# Fitting a helical minibinder to ribonuclease VapC

This site on ribonuclease VapC, from Actinomycetota, mixes small hydrophobic patches with charged side chains and exposed backbone. A binder has to cover the greasy surface while compensating the polar groups for the water it displaces.

The target sequence is: MDSTPAANRGARHDRARERQASDCRRSCRGPRRVTTYVDSSALIKLYVREADSADAAEILNADPVLVTSWLTHVEVRRNLARLLEGVTLRRAQEVFEHDLDCMAMVNPDERMWRAAADIAEHLGVRTLDAVHLGTAQHLRIPSLTFCTFDLRQGQAARQLGMHVLGC

The starting binder, three helices in 75 residues, is: MSRRERRRRRRRRRILSAIAEKLDEFRRLVEEADPESREILEELIERLEEMYDSFEENPGDPWAARDELREELEA

This is the structural model for those sequences.
Amino acid sequence: MDSTPAANRGARHDRARERQASDCRRSCRGPRRVTTYVDSSALIKLYVREADSADAAEILNADPVLVTSWLTHVEVRRNLARLLEGVTLRRAQEVFEHDLDCMAMVNPDERMWRAAADIAEHLGVRTLDAVHLGTAQHLRIPSLTFCTFDLRQGQAARQLGMHVLGC
Amino acid sequence: MSRRERRRRRRRRRILSAIAEKLDEFRRLVEEADPESREILEELIERLEEMYDSFEENPGDPWAARDELREELEA
Repeated sequence: MDSTPAANRGARHDRARERQASDCRRSCRGPRRVTTYVDSSALIKLYVREADSADAAEILNADPVLVTSWLTHVEVRRNLARLLEGVTLRRAQEVFEHDLDCMAMVNPDERMWRAAADIAEHLGVRTLDAVHLGTAQHLRIPSLTFCTFDLRQGQAARQLGMHVLGC
Repeated sequence: MSRRERRRRRRRRRILSAIAEKLDEFRRLVEEADPESREILEELIERLEEMYDSFEENPGDPWAARDELREELEA
């Protein structure tokens, strides 16, 4: 009848010791466990001169590994072509394409597209802004921070429960 | 070794360490993820593994070109 083991408290005690290494990881550096999802509005500022480019560089250089979407590739390429020309454009594009090799790129899946539709409908952000939000939301990364310099997108991200940098 | 070179070496080590930490985090998340989230996290893990290998093979500062561009733009 007494197979509930007070004697097996030693086994649970041993598992507590085994879990201690795991608890040590929990006490380790909070900022290094942050994952930053970067919207195109923030990323582009690294490759052009805008009033807030220094702020963007400070934020984005603080996280050495960035996550974004292949949608961002399209948006930044388009916007660089709108803002720059000639040799300046080609140089910015070359640096940007090289930097993509240093980022983690995601293709939105169906859940992310459906979330984007809900977000666009209910939070009133632009379609592409909603795709970034839906993608970031469904990465399911608890430490995720959303980086944007678009005020309405940032407000929407906060409403979705994300931490926001940039605005 | 110059001050600039020492800073670039420290940044490279920091980047490699950060990639390894994110790999550890994402590998733990995969263990508890639903099938669809697992697929995405596994793609991110594969991407981070590729980045790590690339940075090890090329000992330069991966952000040097961007730093040069920023200096030119701010000049």

All structures and outcomes here are inferred from computational predictions, not measured. Each trial makes a substitution in the incumbent, the best design so far, and is judged against it.

## Trial 1: F26R

When introduced into this binder, F26R is predicted to impair binding severely. Phe26, in the binder's first helix, rests against target Ile141. Arginine gives up that contact and hydrogen-bonds to target Thr35, while binder Met51 gains contact with target Val65. A polar bond seems poor compensation for uncovering a hydrophobic side chain, and Phe26 stays.

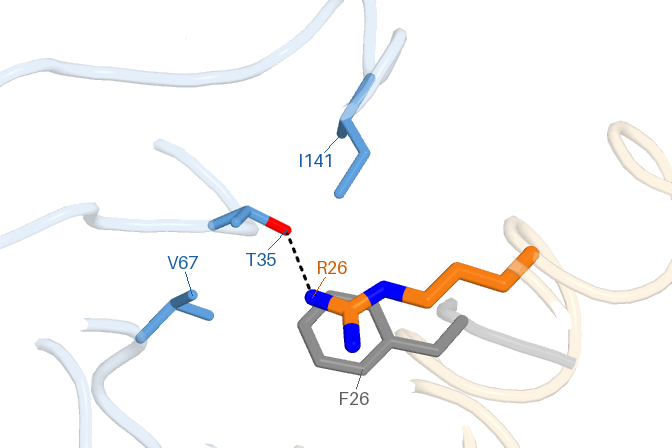
F26R with target Thr35, Val67 and Ile141, showing the old side chain in gray, the new in orange and target residues in blue. Here and below, any dashes link polar atoms that lie close in one sampled model; the description keeps to bonds found in a majority of the models.

## Trial 2: L48A

According to the structural model, L48A greatly decreases binding. Leu48, in the binder's second helix, only grazes target Val65 and Ala104, and alanine makes no lasting contact. Yet the binder shifts, and its Phe26, Ile40 and Arg70 lose their packing against target Ile141, Met112 and Leu46, respectively. The leucine, which is kept, probably braces the helices so that other residues can reach the target.

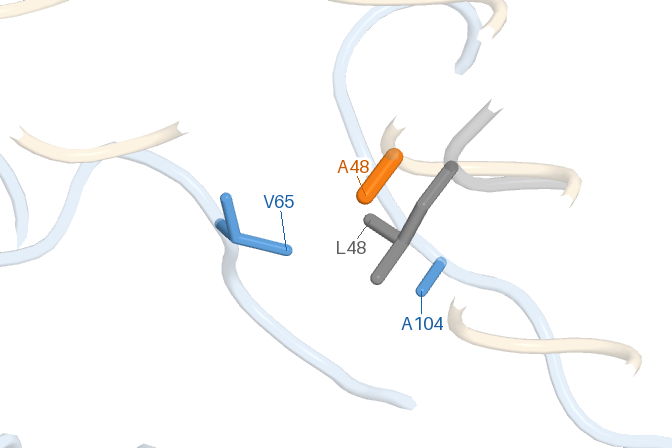
L48A with target Val65 and Ala104.

## Trial 3: R70W

The predicted effect of R70W on binding is favorable. Arg70, in the binder's third helix, lies against target Leu46 and hydrogen-bonds to the target backbone at Lys45, Leu46 and Val48. Tryptophan keeps only the bond to Leu46 and settles against target Ser53. Farther off, binder Lys22 and Glu25 gain bonds to the target backbone at Val65 and Ser143, and Glu25 meets target Val34.

A broad, rigid ring may seat the whole binder better than a flexible charged chain does. This variant becomes the incumbent.

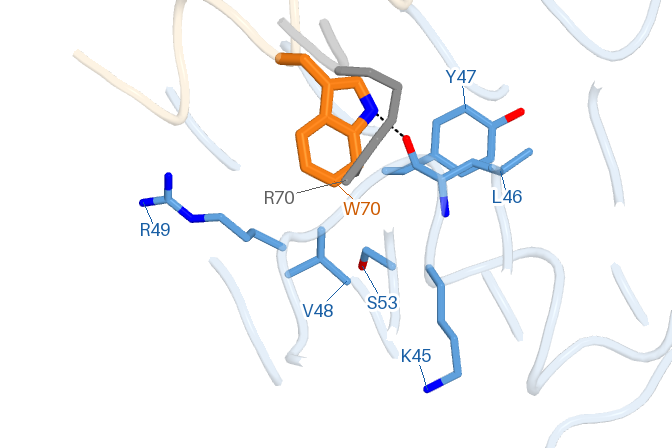
R70W with target Lys45 through Arg49 and Ser53.

## Trial 4: S54R

Judged against the incumbent, the S54R variant's modelled hold is far looser. Ser54, in the binder's second helix, has no stable target partner, whereas arginine touches target Asp101 and bonds to its backbone. However, binder Lys22 and Glu25 lose their newly gained backbone bonds, and binder Glu21 loses its salt bridge to target Arg32. Accommodating the long side chain may unseat the first helix, so Ser54 remains.

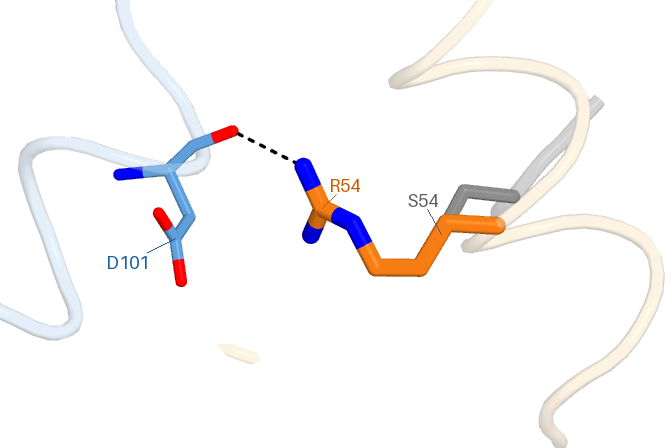
S54R with target Asp101.

## Trial 5: L41E

With L41E, the computed interaction is badly undermined. Leu41, in the binder's second helix, brushes target Leu139 and Ile141, while glutamate merely skims target Arg140. Binder Glu21, Lys22 and Glu25 each lose a contact too. A carboxylate is probably costly beside this hydrophobic patch, and the leucine may also support the binder's fold. Leu41 is retained.

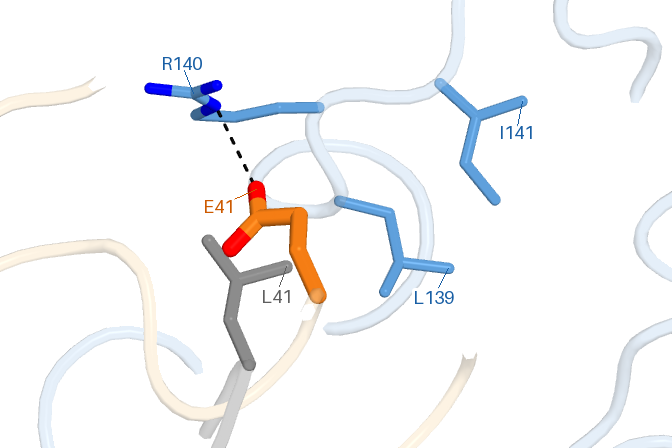
L41E with target Leu139, Arg140 and Ile141.

## Trial 6: I19L

Once I19L is made, the binder is expected to grip far more loosely than the incumbent does. Both isomers touch target Val65 from the first helix, but their neighbors rearrange. Binder Arg14 and Lys22 lose bonds to the target backbone at Asn61 and Val65, binder Glu21 switches from target Arg32 to Arg33, and binder Ser37 meets target Arg140. Moving a branch by one carbon seems enough to alter how the helix sits. Ile19 stays.

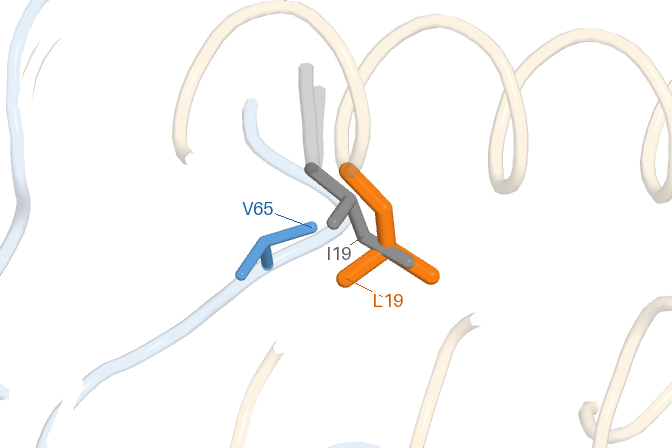
I19L with target Val65.

## Trial 7: E36D

When introduced into this binder, E36D has no appreciable effect on predicted binding. Either acid, early in the second helix, lies against target Arg111 and forms a salt bridge with it. Binder Asp34 loses its own bridge to that arginine, while binder Trp70 picks up target Ala57. The flexible arginine can probably follow the shorter acid, and the incumbent stands.

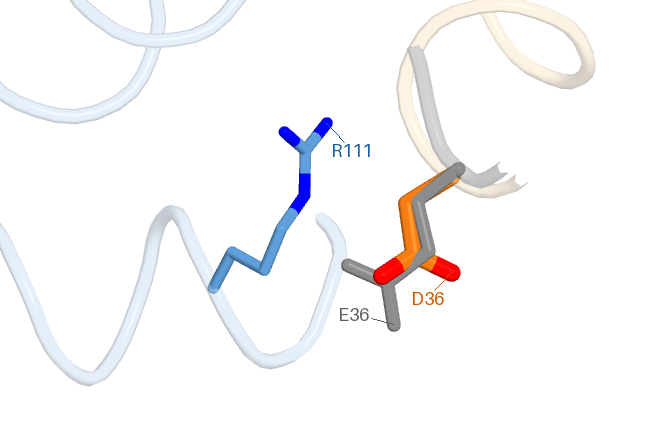
E36D with target Arg111.

## Trial 8: E25Q

According to the model, E25Q sharply decreases binding. Glu25, in the binder's first helix, touches target Val34 and hydrogen-bonds to both the backbone and the side chain of target Ser143. Glutamine bonds to target Thr35 instead, and binder Met51 parts from target Val65. A carboxylate accepts hydrogen bonds at both oxygens, so replacing one with a donor plausibly spoils the fit to the serine. Glu25 is kept.

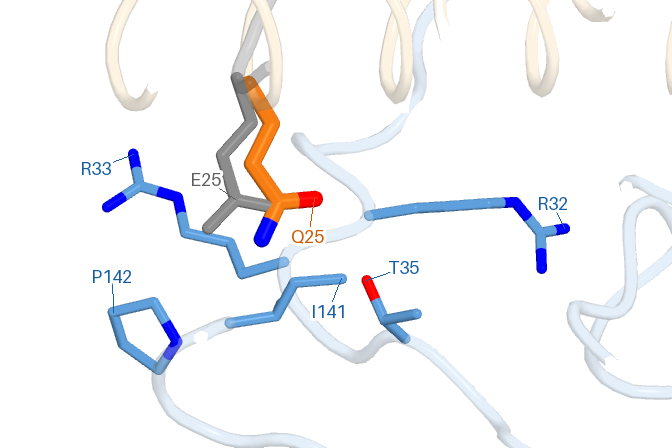
E25Q, with the old binder laid onto the new pose, near target Arg32, Arg33, Thr35, Ile141 and Pro142.

## Trial 9: E72Y

The computed effect of E72Y on binding is detrimental. Glu72, in the binder's third helix, forms a salt bridge with target Arg91. Tyrosine lies against target Thr88 and Arg91 and hydrogen-bonds to the threonine, but carries no charge. The ion pair appears to be worth more than the added surface, and Glu72 remains.

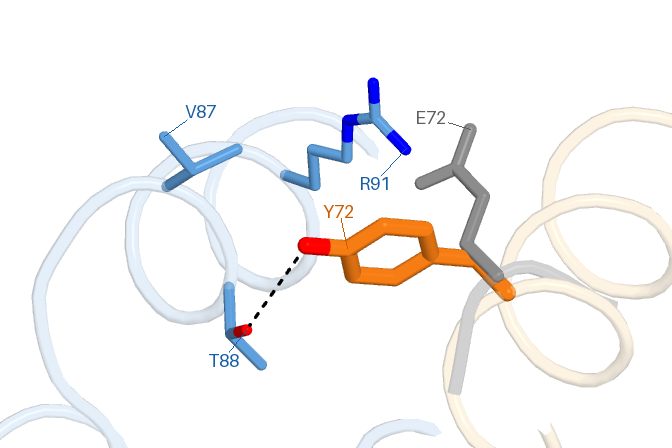
E72Y with target Val87, Thr88 and Arg91.

## Trial 10: W63Y

Judged against the incumbent, the W63Y variant's predicted hold is firmer. Trp63, in the loop before the binder's third helix, rests on target Pro64. Tyrosine keeps that contact, hydrogen-bonds to the proline's backbone and also reaches target Asp99 and Cys102. Nearby, the backbone of binder Pro62 bonds to target His98 and binder Arg66 closes against target Asp99, although binder Glu25 leaves target Val34.

The smaller ring, tipped with a hydroxyl, probably fits this partly polar surface more closely. The new incumbent carries W63Y/R70W.

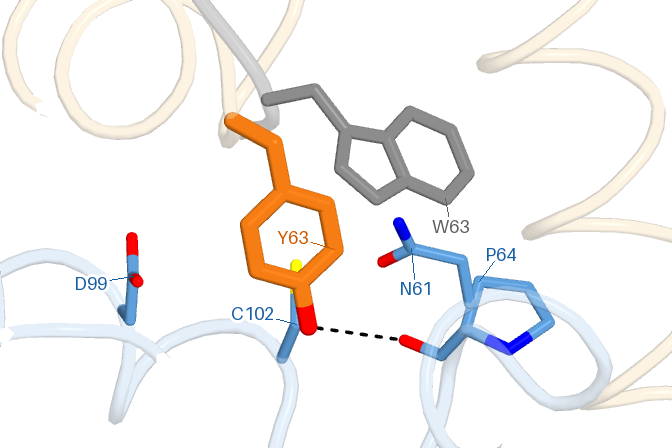
W63Y with target Asn61, Pro64, Asp99 and Cys102.

## Trial 11: L29H

With L29H, the modelled interaction is undermined. Leu29, late in the binder's first helix, covers target Ile141 and Pro142, whereas histidine touches only the proline. Binder Arg66 also loses its packing against target Asp99. As at binder position 26, a polar replacement seems a poor partner for the target's isoleucine. Leu29 stays.

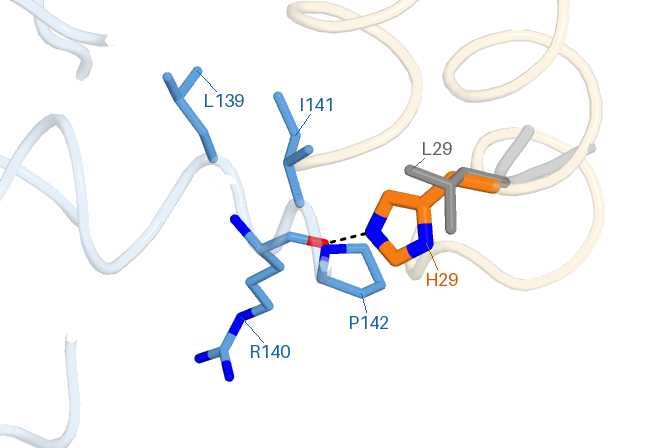
L29H with target Leu139 through Pro142.

## Trial 12: S37T

Once S37T is made, the binder is expected to grip about as tightly as the incumbent does. Both side chains hydrogen-bond to target Arg111 from the second helix, and threonine also touches target Arg140. Binder Leu41 gains contact with target Ile141, while binder Tyr63 loses its packing on target Pro64. The shared hydroxyl may be what counts, and Ser37 is retained.

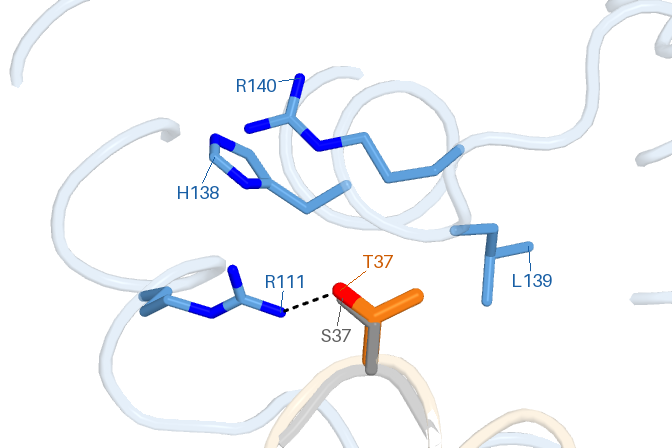
S37T, with the old binder laid onto the new pose, near target Arg111, His138, Leu139 and Arg140.

## Trial 13: L69F

When introduced into this binder, L69F makes little difference to predicted binding. Leu69, in the binder's third helix, sits against target Tyr47 and Val95. Phenylalanine keeps both and extends to target Thr88, Arg91 and Ala92. The contacts do not explain why this wider footprint brings no gain. The incumbent is unchanged.

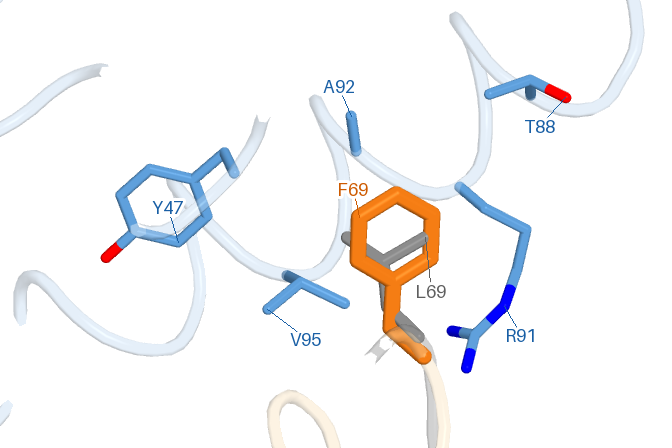
L69F with target Tyr47, Thr88, Arg91, Ala92 and Val95.

## Trial 14: E72D

According to the model, E72D leaves binding essentially unaffected. Aspartate preserves the salt bridge to target Arg91 and also lies against that residue, as binder Leu69 now does, while binder Arg66 loses its packing on target Asp99. Set beside E72Y, this suggests that charge matters more than length here. Glu72 stays.

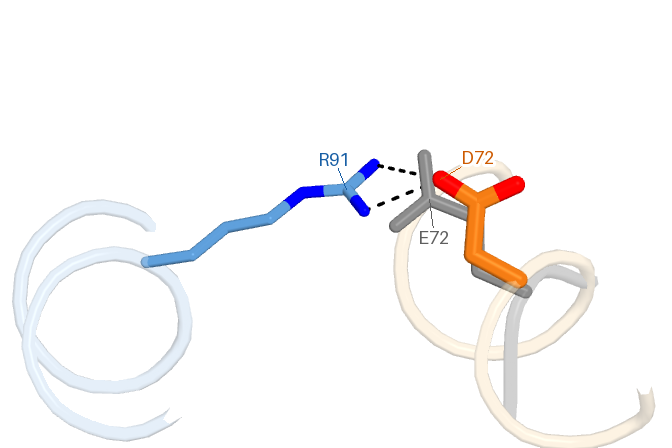
E72D with target Arg91.

## Trial 15: L29I

The predicted effect of L29I on binding is neutral. Like leucine, isoleucine covers both target Ile141 and Pro142, and far away the backbone of binder Glu74 gains a bond to target Arg49. Together with L29H, this points to a need for hydrophobic bulk, with some freedom in branching. Leu29 is kept.

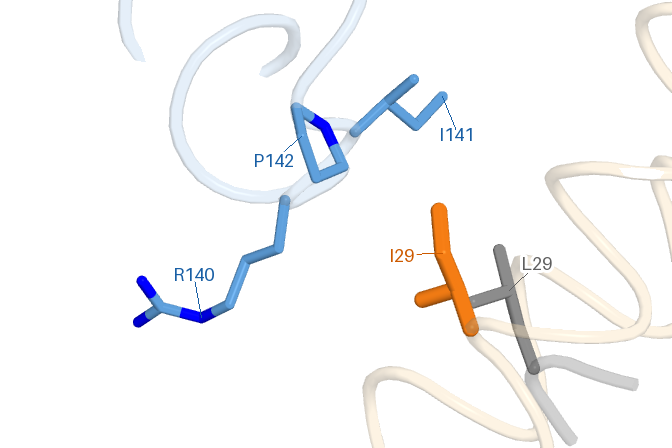
L29I with target Arg140, Ile141 and Pro142.

## Trial 16: E36D

With E36D, now made alongside W63Y/R70W, the computed interaction is essentially undisturbed. In this background, either acid touches target Arg111 without forming a salt bridge. Binder Asp34 again loses its bridge to that arginine, and binder Arg66 loses its packing on target Asp99. Neither contact appears decisive, and the incumbent stands.

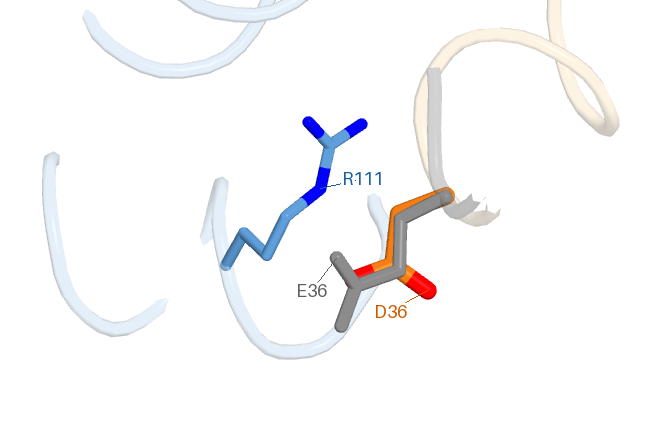
E36D with target Arg111.

## The resulting design

The best design carries W63Y/R70W and is predicted to bind far better than the starting binder, with a confidently modelled interface.

Its sequence is: MSRRERRRRRRRRRILSAIAEKLDEFRRLVEEADPESREILEELIERLEEMYDSFEENPGDPYAARDELWEELEA

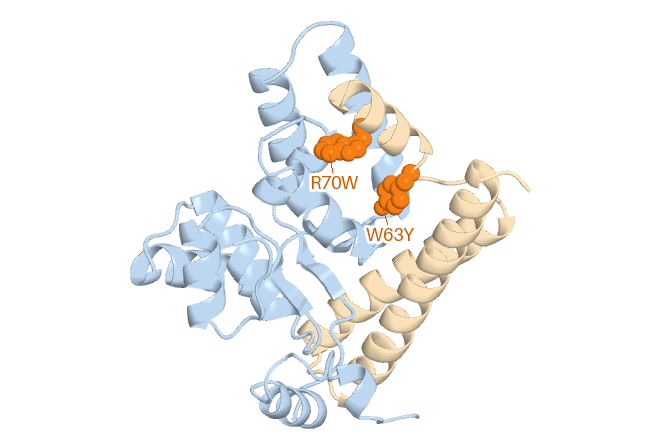
The whole final complex, with the target pale blue, the binder pale orange and the substituted binder side chains Tyr63 and Trp70 as orange spheres.

## What this target wants from a binder

The predictions favor hydrophobic cover for target Ile141 and Pro142, supplied by binder Phe26 and a leucine or isoleucine at position 29. Against target Val65, they prefer isoleucine to leucine at binder position 19. They also favor two aromatics: binder Tyr63, bonding to the backbone of target Pro64, and binder Trp70, which in the final model rests on target Ser53 and Ala54 without its earlier backbone bond.

Among polar contacts, the predictions favor glutamate at binder position 25 for target Ser143, and either acid at position 72 for target Arg91. Binder Lys22, Arg47 and Arg66 also make extensive contacts, though no substitution tests them. The binder tolerates aspartate at 36, threonine at 37 and phenylalanine at 69.

The predictions disfavor polar replacements beside target Ile141, loss of the acids at binder positions 25 and 72, arginine at 54, and trimming binder Leu48 to alanine. A residue that scarcely meets the target may still hold the interface in place, and a new local contact can come at the expense of distant ones.